# Editing a nanobody against the flagellar chaperone FliS

The target is FliS, a flagellar export chaperone from Rhodospirillales, or possibly one domain of it.

Target sequence: MEMNAYRETLFDGAADIAWLTQGWRGLRLYGRKARAAILDGDAAAKAAMIHRADQLLNVMSGILDSSDASELGQRLMTLYTALRYDLLRANAENSLAALDDYESALARLDRDMIKSSESARLP

The site is a mostly helical surface where aromatic and aliphatic side chains lie among charged ones. The binder is a nanobody with three variable loops, CDR1 to CDR3.

Starting binder: DVQLQASGGGSVQAGGSLRLSCVASQNISEFFFLGWYRQVPGSQRERVALINDFGTPYAGSVEGRFTISRDNAKNSIYLQMNNLKPEDSAVYYCRAMGKSSYWGQGTQVTVSS

Folding the sequences together gives this model.
């Protein structure tokens, strides 16, 4: 029910959770690019990639604010808030450790969401 | 406000090709989700293809036949549709999504057997 409301708000009833996994792919991609930029000493590329990740988080958070008081929505909002904090630290401090926290949180969520969607399909 | 203008629809025989274009009134690089949807009368709009920095998912029914692309300099996205089938007949809409969702006016595609 709650996932349908989330989809309906973002995709006007398109019955496809795959855009969420595309969003997670985007967050991982921008995090990896920010890491590479820090390692290369490229402050402009670092800031640009962190900004893109933050913008994507803003879009994904905004959808939850408009449609969802569920337990899943609250867990996602908590996660997105933590990810935004990790990105802030990574940018301000050139912190690879902050990006480690960011990537670990995404990997844990990815496993949890995969388990939920696969429980009806796993052999 | 973002305005999207879709074009390139028309009538074609089965097996033919069409190329749809969608021009945005502002910089499309600011959107995370751009794409094409289609609608047959009496049905919900369905996703045909999305394009973003991290992938280009297609509907299974069009995979291998349709290709989505974009040109940021022209603020445009495109849908190349090859090997068209009668079941591809629909109104095709482009969409741009960021903080808000914007739709084009649609362009009719009609495929004759």
């Amino acid at each position: 029910m709650e996932m349908n409301a989330y989809r309906e708000t973002l995709f006007d009833g398109a019955a496809d959770i795959a855009w969420l996994t595309q969003g997670w792919r985007g967050l991982r991609l921008y995090g990896r690019k920010a890491r590479a930029a820090i390692l290369d000493g490229d402050a402009a590329a670092k800031a640009a990639m962190i900004h893109r990740a933050d913008q994507l988080l803003n879009v994904m958070s905004g959808i939850l604010d408009s449609s969802d008081a569920s337990e899943l929505g609250q867990r996602l909002m908590t996660l997105y808030t933590a990810l935004r904090y990790d990105l802030l630290r990574a940018n301000a401090e050139n912190s690879l450790a902050a990006l480690d926290d960011y990537e670990s949180a995404l990997a844990r969520l990815d496993r949890d969401m995969i388990k939920s969607s696969e429980s009806a399909r796993l052999p | 406000d973002v305005q999207l203008q879709a074009s390139g629809g028309g009538s074609v025989q089965a097996g033919g090709s069409l190329r749809l274009s969608c021009v945005a009134s502002q910089n499309i690089s600011e959107f995370f989700f751009l794409g094409w949807y289609r609608q047959v009368p009496g049905s919900q709009r369905e996703r045909v293809a999305l394009i973003n920095d991290f992938g280009t998912p297609y509907a299974g029914s069009v995979e291998g036949r349709f290709t989505i692309s974009r040109d940021n300099a022209k603020n445009s996205i495109y849908l190349q549709m090859n090997n068209l089938k009668p079941e591809d007949s629909a109104v095709y809409y482009c969409r741009a999504m960021g903080k808000s969702s914007y739709w084009g006016q649609g362009t009719q595609v009609t495929v004759s057997s």

Numbering runs sequentially along each chain, following no antibody scheme. At the start, the binder's Phe32, Phe33 and Phe54 cover a patch that includes target Trp19, Gly26, Tyr30 and Leu56, while binder Arg47 and Asp53 form salt bridges with target Asp16 and Arg52, respectively.

All structures and binding effects here are computed, and only experiments could confirm them. Each design is made from, and compared with, the best so far, called the reference.

## 1. Phe32→Asn and Phe33→Val

In CDR1, Phe32 lies against target Tyr30, Arg52, Gln55, Leu56 and Val59, and Phe33 against target Trp19 and Leu56. Upon Phe32→Asn and Phe33→Val, the complex is predicted to form less readily, so the starting binder remains the reference. No reliable pose emerges. Removing both rings probably leaves the hydrophobic patch poorly covered.

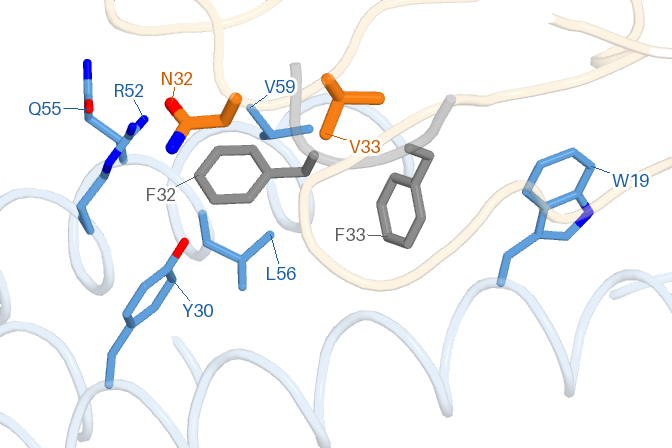
Phe32→Asn and Phe33→Val, with old side chains gray, new ones orange, and target residues, including Trp19, Tyr30 and Leu56, blue. Each close-up shows one of several predicted models, with close polar atoms joined by dashes; only those that persist from model to model count as bonds in the text.

## 2. Pro57→Ile

Pro57, in CDR2, rests on target Gln22. Consider Pro57→Ile, which worsens predicted binding and is dropped. The binder cannot be placed with confidence. Proline restricts the backbone, so it may hold this stretch in a shape that isoleucine does not.

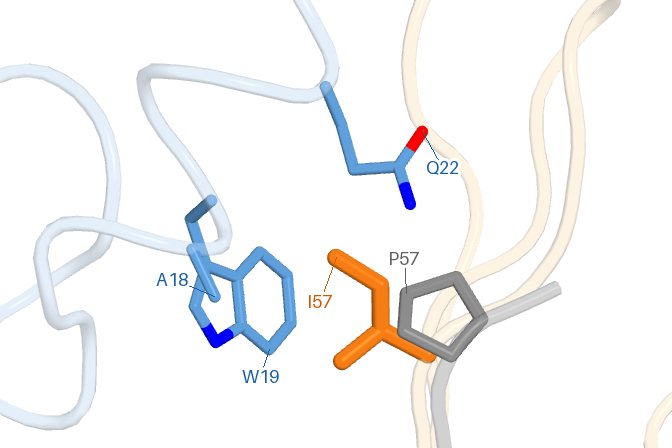
Pro57→Ile beside target Ala18, Trp19 and Gln22.

## 3. Ser29→Thr

Ser29, in CDR1, only grazes target Arg52. If Ser29→Thr is applied, binding is expected to stay about flat, and serine is retained. Threonine grazes the same arginine, and binder Phe33 picks up target Gly23. The added methyl seems to have little to do at this edge of the site.

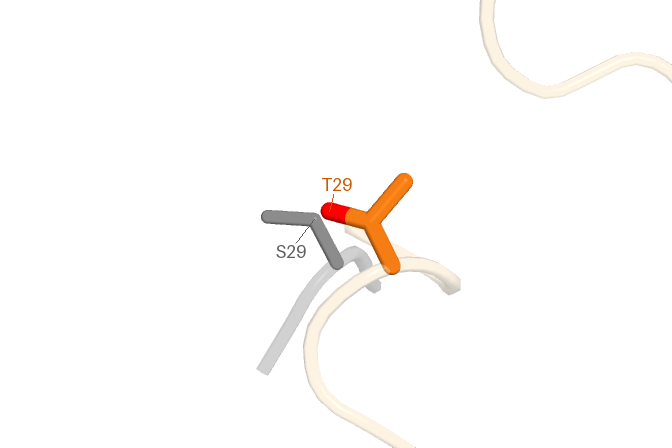
Ser29→Thr, with no target residue near enough to draw.

## 4. Phe32→Tyr, Lys99→Ser and Ser101→His

Phe32 occupies the patch around target Tyr30 and Leu56. In CDR3, Lys99 brushes target Asn58 and Val59, while Ser101 has no consistent partner. With all three edits, the modelled complex forms less readily, and none is kept. The pose is uncertain. Burying tyrosine's hydroxyl could be costly, but the CDR3 edits may also contribute.

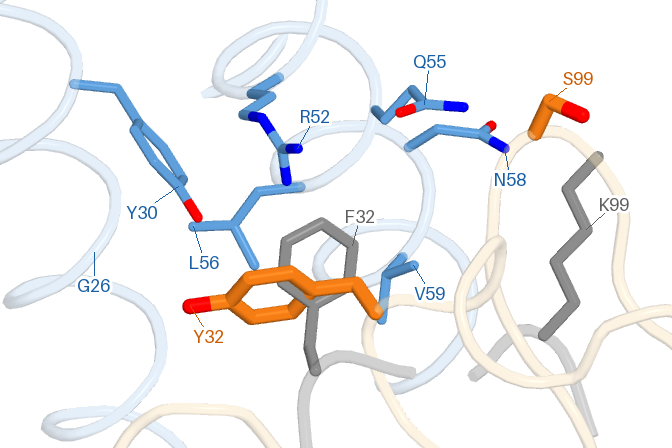
Phe32→Tyr and Lys99→Ser near target Tyr30, Leu56, Asn58 and Val59.

## 5. Phe32→Arg and Gly98→Ala

Phe32 packs against target Arg52, Val59 and their neighbours, and Gly98 of CDR3 just reaches that valine. Take Phe32→Arg with Gly98→Ala, which weakens computed binding and leaves the reference in place. There is no dependable pose. A positive charge plausibly suits neither the hydrophobic patch nor the target's arginine, though alanine's share is unknown.

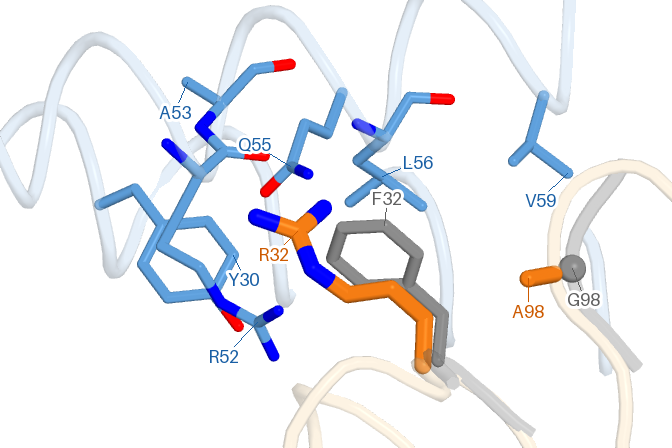
Phe32→Arg and Gly98→Ala laid onto the earlier design's pose, near target Tyr30, Arg52 and Val59.

## 6. Phe33→Leu

The ring of Phe33 spans target Trp19 and Leu56. If it becomes leucine, predicted binding goes down, so phenylalanine stays. The variant finds no convincing placement. Since leucine is also hydrophobic, this lone edit suggests that the position needs the reach or flat face of the ring.

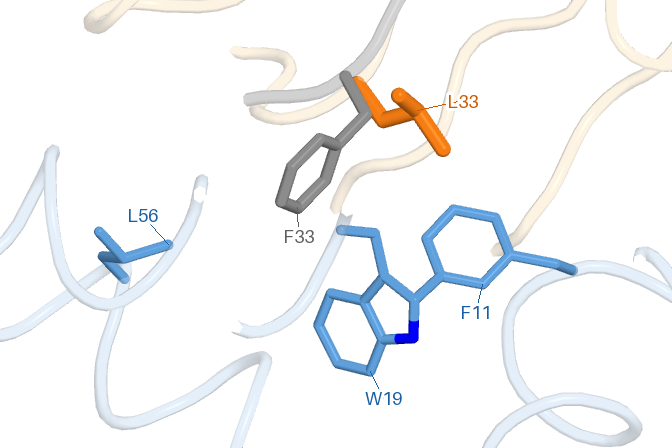
Phe33→Leu laid onto the earlier design's pose, beside target Phe11, Trp19 and Leu56.

## 7. Glu30→Lys and Met97→Phe

Glu30 in CDR1 lightly touches target Arg52, as Met97 in CDR3 does target Thr9. Upon Glu30→Lys and Met97→Phe, the complex is predicted to form more readily, and this design becomes the reference.

Phe97 packs against target Trp19, whereas Lys30 has no steady partner. Binder Phe33, Leu50 and Phe54 also gain contact with target Gly23, Ala18 and Leu56, respectively. Fuller packing around the tryptophan is a plausible reason, but neither edit is tested alone.

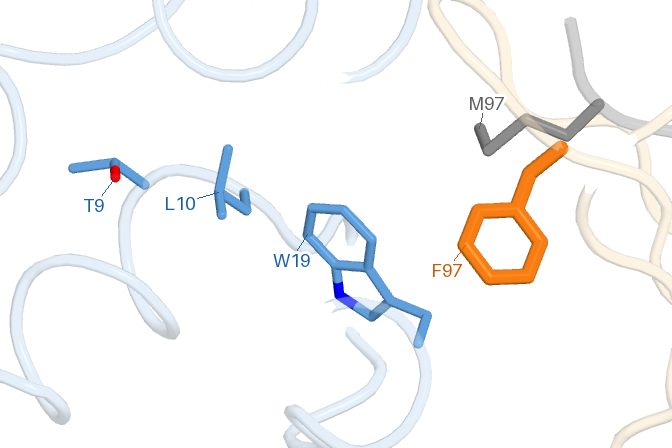
Met97→Phe with target Thr9, Leu10 and Trp19.

## 8. Leu50→Trp

Leu50, in CDR2, sits against target Ala18 and Trp19. Consider Leu50→Trp, which leaves predicted binding about where it is and does not displace the reference. The indole keeps those partners and reaches target Gln22, but binder Phe54 loses its backbone hydrogen bond to target Arg25. Gain and loss may cancel.

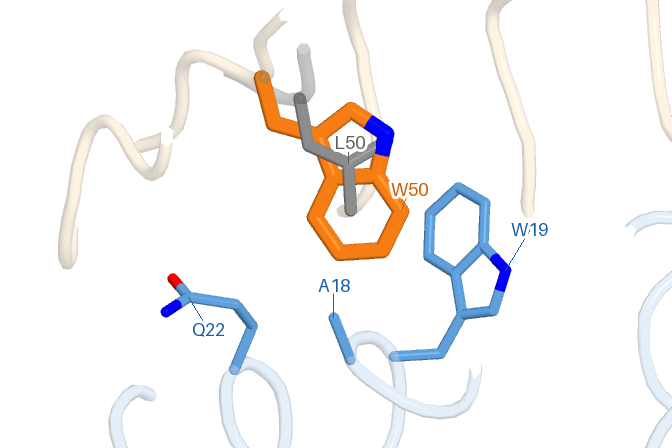
Leu50→Trp beside target Ala18, Trp19 and Gln22.

## 9. Leu50→Trp, Asp53→Glu and Phe97→Met

Leu50 and Phe97 both contact target Trp19, while Asp53 in CDR2 hydrogen-bonds to target Tyr30 and pairs with target Arg52. If the three edits are applied together, computed binding goes up sharply, giving a new reference.

Trp50 covers target Ala18, Trp19 and Gln22, and the restored Met97 lies on target Leu10. Glu53 keeps the hydrogen bond, packs against target Leu29 and Tyr30, and forms a salt bridge with target Lys33. Binder Lys30 gains a backbone hydrogen bond to target Arg52, while binder Arg47 and Phe54 shed some packing.

Glutamate's extra methylene plausibly supplies both reach and nonpolar surface. Leu50→Trp alone is about neutral, so the gain appears to need at least one other edit, but the credit cannot be divided further.

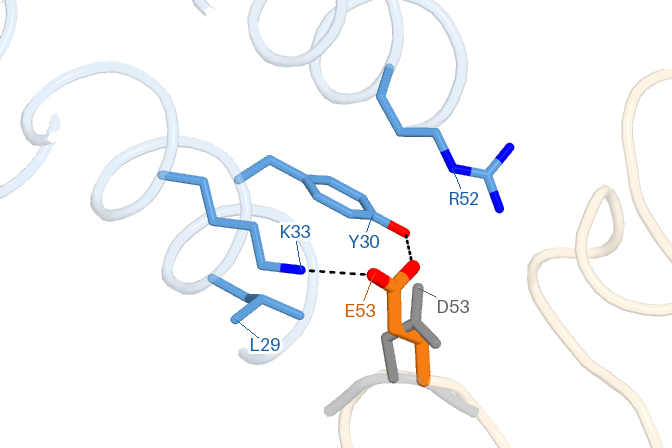
Asp53→Glu among target Leu29, Tyr30, Lys33 and Arg52.

## 10. Phe33→Asn, Arg95→His and Ser101→Lys

Phe33 now touches target Trp19, Gln22, Gly23 and Leu56. In CDR3, Arg95 hydrogen-bonds to the backbone of target Leu10, and Ser101 makes no lasting contact. After these edits, the modelled complex forms far less readily, and the reference stands. No trustworthy pose remains. A small polar amide seems a poor substitute for the ring at 33, although its effect is not isolated.

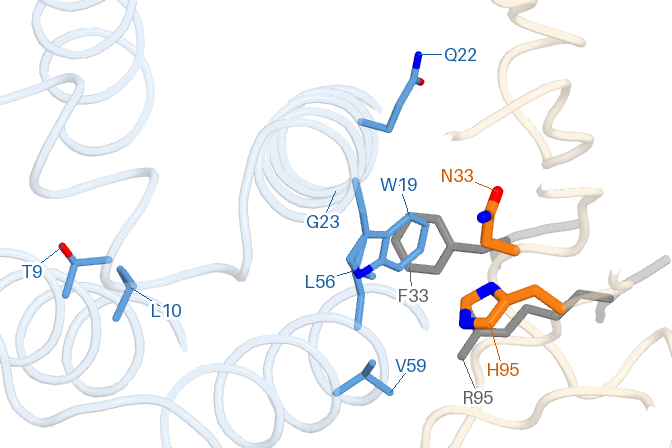
Phe33→Asn and Arg95→His near target Leu10, Trp19 and Leu56.

## 11. Trp50→Leu and Lys99→Glu

Trp50 lies across target Ala18, Trp19 and Gln22, while Lys99 has no regular partner. Take Trp50→Leu with Lys99→Glu, which greatly worsens predicted binding and is discarded. The pose is unresolved. Leucine and tryptophan are about equal in design 8, so either the indole matters more in this background or the charge reversal is harmful, or both.

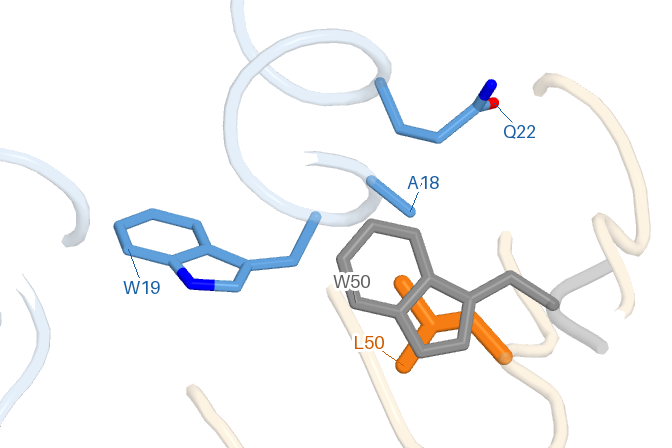
Trp50→Leu with target Ala18, Trp19 and Gln22.

## 12. Arg95→Pro and Met97→Tyr

Both CDR3 residues engage target Leu10, Arg95 by hydrogen bonding and Met97 by packing. If they become proline and tyrosine, binding is expected to fall steeply, so neither edit is kept.

Tyr97 still meets that leucine, but Pro95 has no stable contact. Binder Phe54 gains target Tyr30, yet backbone hydrogen bonds from binder Ser29 to target Arg52 and binder Arg45 to target Ala14 vanish, as does binder Glu53's packing against target Leu29. Proline may distort the base of CDR3 and shift the binder, though tyrosine could contribute.

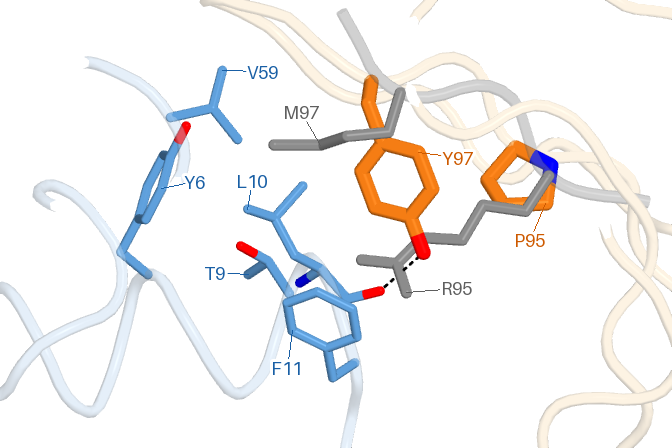
Arg95→Pro and Met97→Tyr near target Tyr6, Leu10, Phe11 and Val59.

## 13. Gly55→Leu and Arg95→Phe

Gly55 in CDR2 skims target Gln22 and Arg25, and Arg95 bonds to the backbone of target Leu10. Upon Gly55→Leu and Arg95→Phe, the complex is predicted to form much less readily, and the pair is set aside. Without a credible pose, contacts cannot say which edit is responsible.

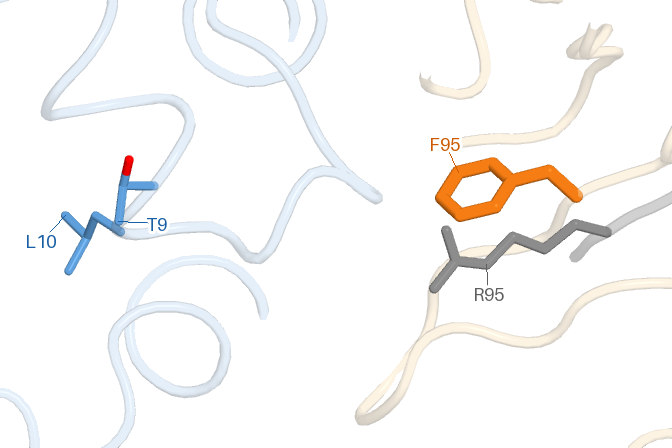
Arg95→Phe beside target Thr9 and Leu10.

## 14. Phe33→Leu and Gly55→Leu

Phe33 sits between target Trp19 and Leu56, while Gly55 has only glancing contact with target Gln22 and Arg25. Consider leucine at both positions, which severely weakens computed binding and is not adopted. The binder's placement is unclear. Phe33→Leu is already unfavorable alone in design 6, and losing glycine's flexibility may add to the cost.

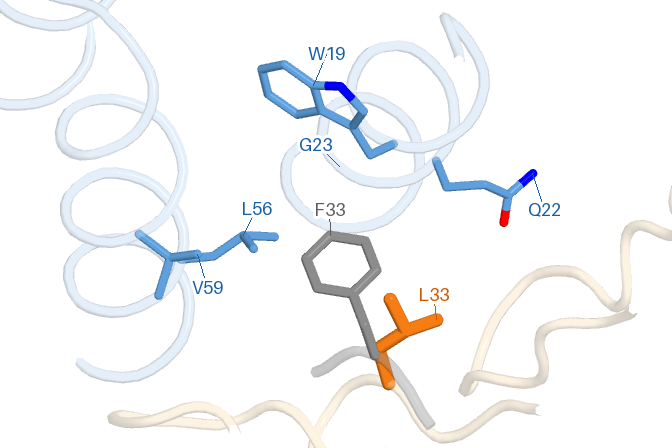
Phe33→Leu laid onto the earlier design's pose, near target Trp19, Gln22, Gly23 and Leu56.

## 15. Lys30→Asn, Phe32→Ile and Thr56→Asp

Lys30 makes a backbone hydrogen bond to target Arg52, Phe32 fills the adjoining patch, and Thr56 in CDR2 brushes target Gln22. If all three are replaced, predicted binding drops a long way, and the reference holds. No firm pose results. Every design lacking Phe32 fares worse, which casts suspicion on losing that side chain, although it is never edited alone.

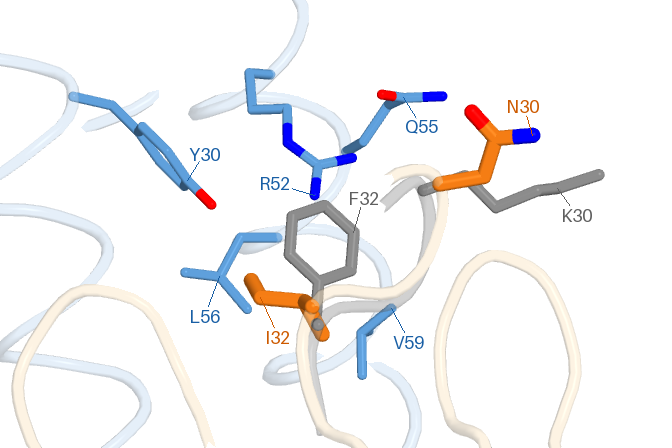
Phe32→Ile and Lys30→Asn laid onto the earlier design's pose, near target Tyr30, Arg52 and Leu56.

## 16. Phe31→Glu

Phe31, in CDR1, scarcely reaches target Arg52. Upon Phe31→Glu, the modelled complex forms far less readily, so phenylalanine stays.

Glu31 finds no steady partner, despite the nearby arginine. Binder Ser29 and Arg45 lose their backbone hydrogen bonds to the target, and binder Glu53 comes away from target Leu29. Phe31's own slight contact cannot explain so large an effect; the ring may instead brace CDR1 from within.

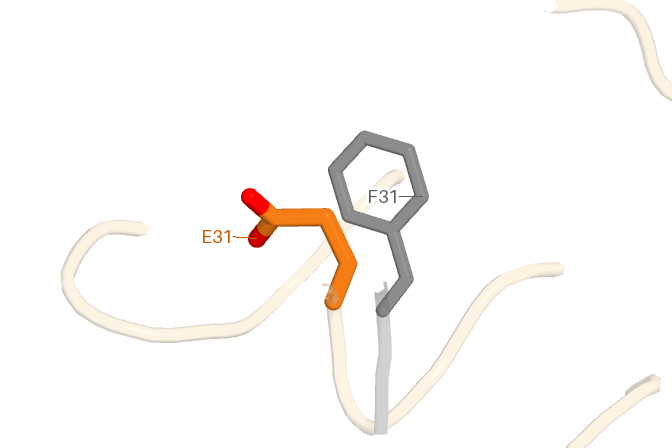
Phe31→Glu, with no target residue close enough to show.

## 17. Arg95→Phe

Arg95, at the base of CDR3, donates a hydrogen bond to the backbone of target Leu10. Take Arg95→Phe by itself, which improves predicted binding and becomes the reference.

Phe95 gives up that bond and packs against target Trp19, while binder Met97 gains target Val59. Enclosing the tryptophan with a nonpolar ring is apparently worth more than the polar link. This also points to Gly55→Leu as the liability in design 13, which differs by that edit alone.

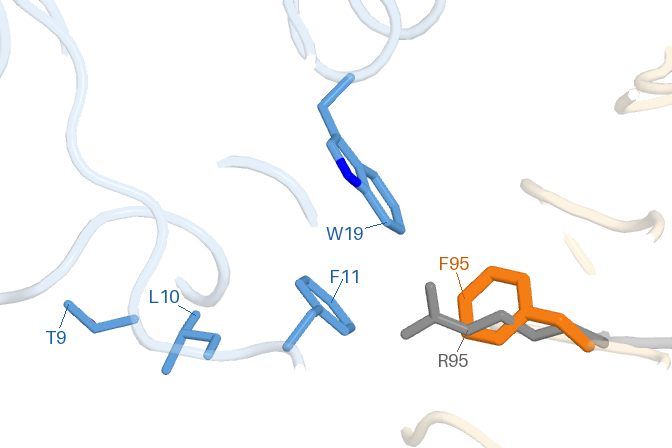
Arg95→Phe with target Thr9, Leu10, Phe11 and Trp19.

## 18. Glu53→Ala

Glu53 lies against target Leu29 and Tyr30, hydrogen-bonds to the latter, and in this reference pairs with both target Lys33 and Arg52. If it is cut back to alanine, computed binding goes down sharply, so glutamate is kept. No reliable pose survives. Alanine offers neither charge nor reach, suggesting that this polar network anchors CDR2.

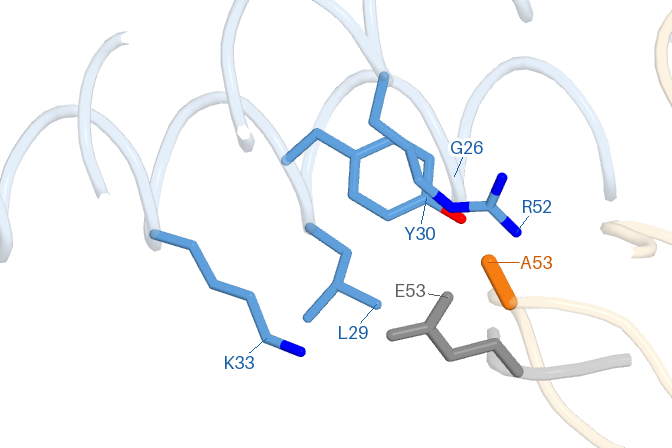
Glu53→Ala laid onto the earlier design's pose, among target Leu29, Tyr30, Lys33 and Arg52.

## 19. Phe33→Leu, Phe95→Pro and Met97→Tyr

All three residues contact target Trp19, and Met97 also meets target Val59 and Ile63. After these edits, the complex is predicted to form much less readily, and the reference is unchanged. The pose is ill defined. The packing around the tryptophan is probably dismantled, though the individual costs cannot be separated.

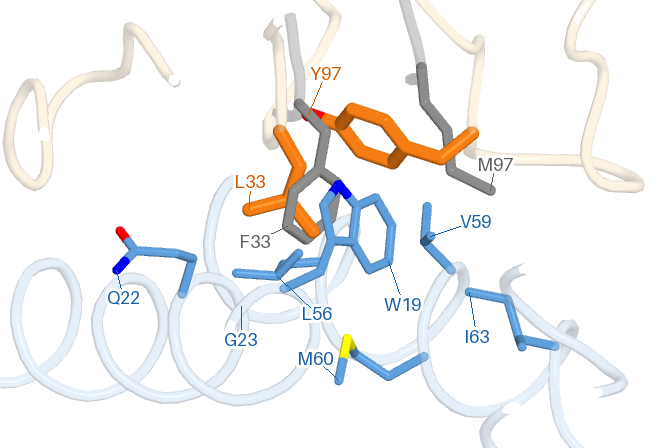
Phe33→Leu and Met97→Tyr near target Trp19, Leu56, Val59 and Ile63.

## What FliS wants from a binder

The best overall is design 17, predicted to bind far better than the start, with a confidently modelled interface. It carries Glu30→Lys, Leu50→Trp, Asp53→Glu and Arg95→Phe.

Final binder: DVQLQASGGGSVQAGGSLRLSCVASQNISKFFFLGWYRQVPGSQRERVAWINEFGTPYAGSVEGRFTISRDNAKNSIYLQMNNLKPEDSAVYYCFAMGKSSYWGQGTQVTVSS

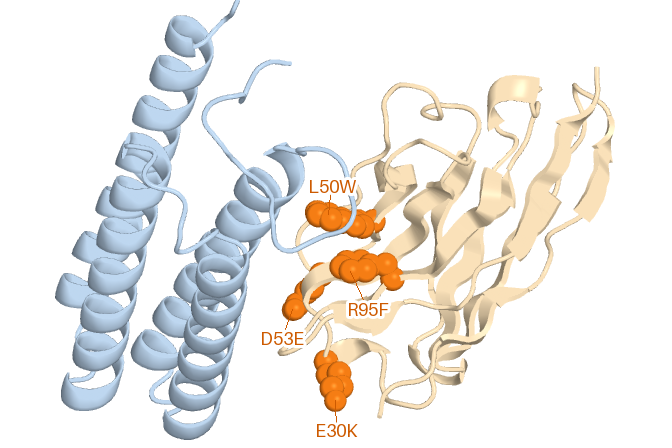
The whole final complex, with the target pale blue, the binder pale orange, and side chains that differ from the start as orange spheres.

The predictions favor large nonpolar side chains around target Trp19, supplied by binder Phe33, Trp50, Phe95 and Met97. Beside them, binder Phe32 covers target Tyr30, Leu56 and Val59, binder Phe54 lies over target Gly26, and binder Pro57 rests on target Gln22.

At the margins they favor complementary charge. Binder Glu53 reaches target Lys33 and Arg52, while the framework's Arg45 and Arg47, never edited, pair with target Asp12 and Asp16. Binder positions 29 and 30 contribute backbone hydrogen bonds, so their side chains may matter less.

The clearest things to avoid, from single edits, are leucine at 33, glutamate at 31, alanine at 53 and isoleucine at 57. Combined edits also argue against leucine at 55 and, less firmly, against replacing Phe32 or putting proline at 95. Binder Phe31 and Gly55 hardly meet the target, yet the predictions favor keeping both, probably because they shape the loops that do.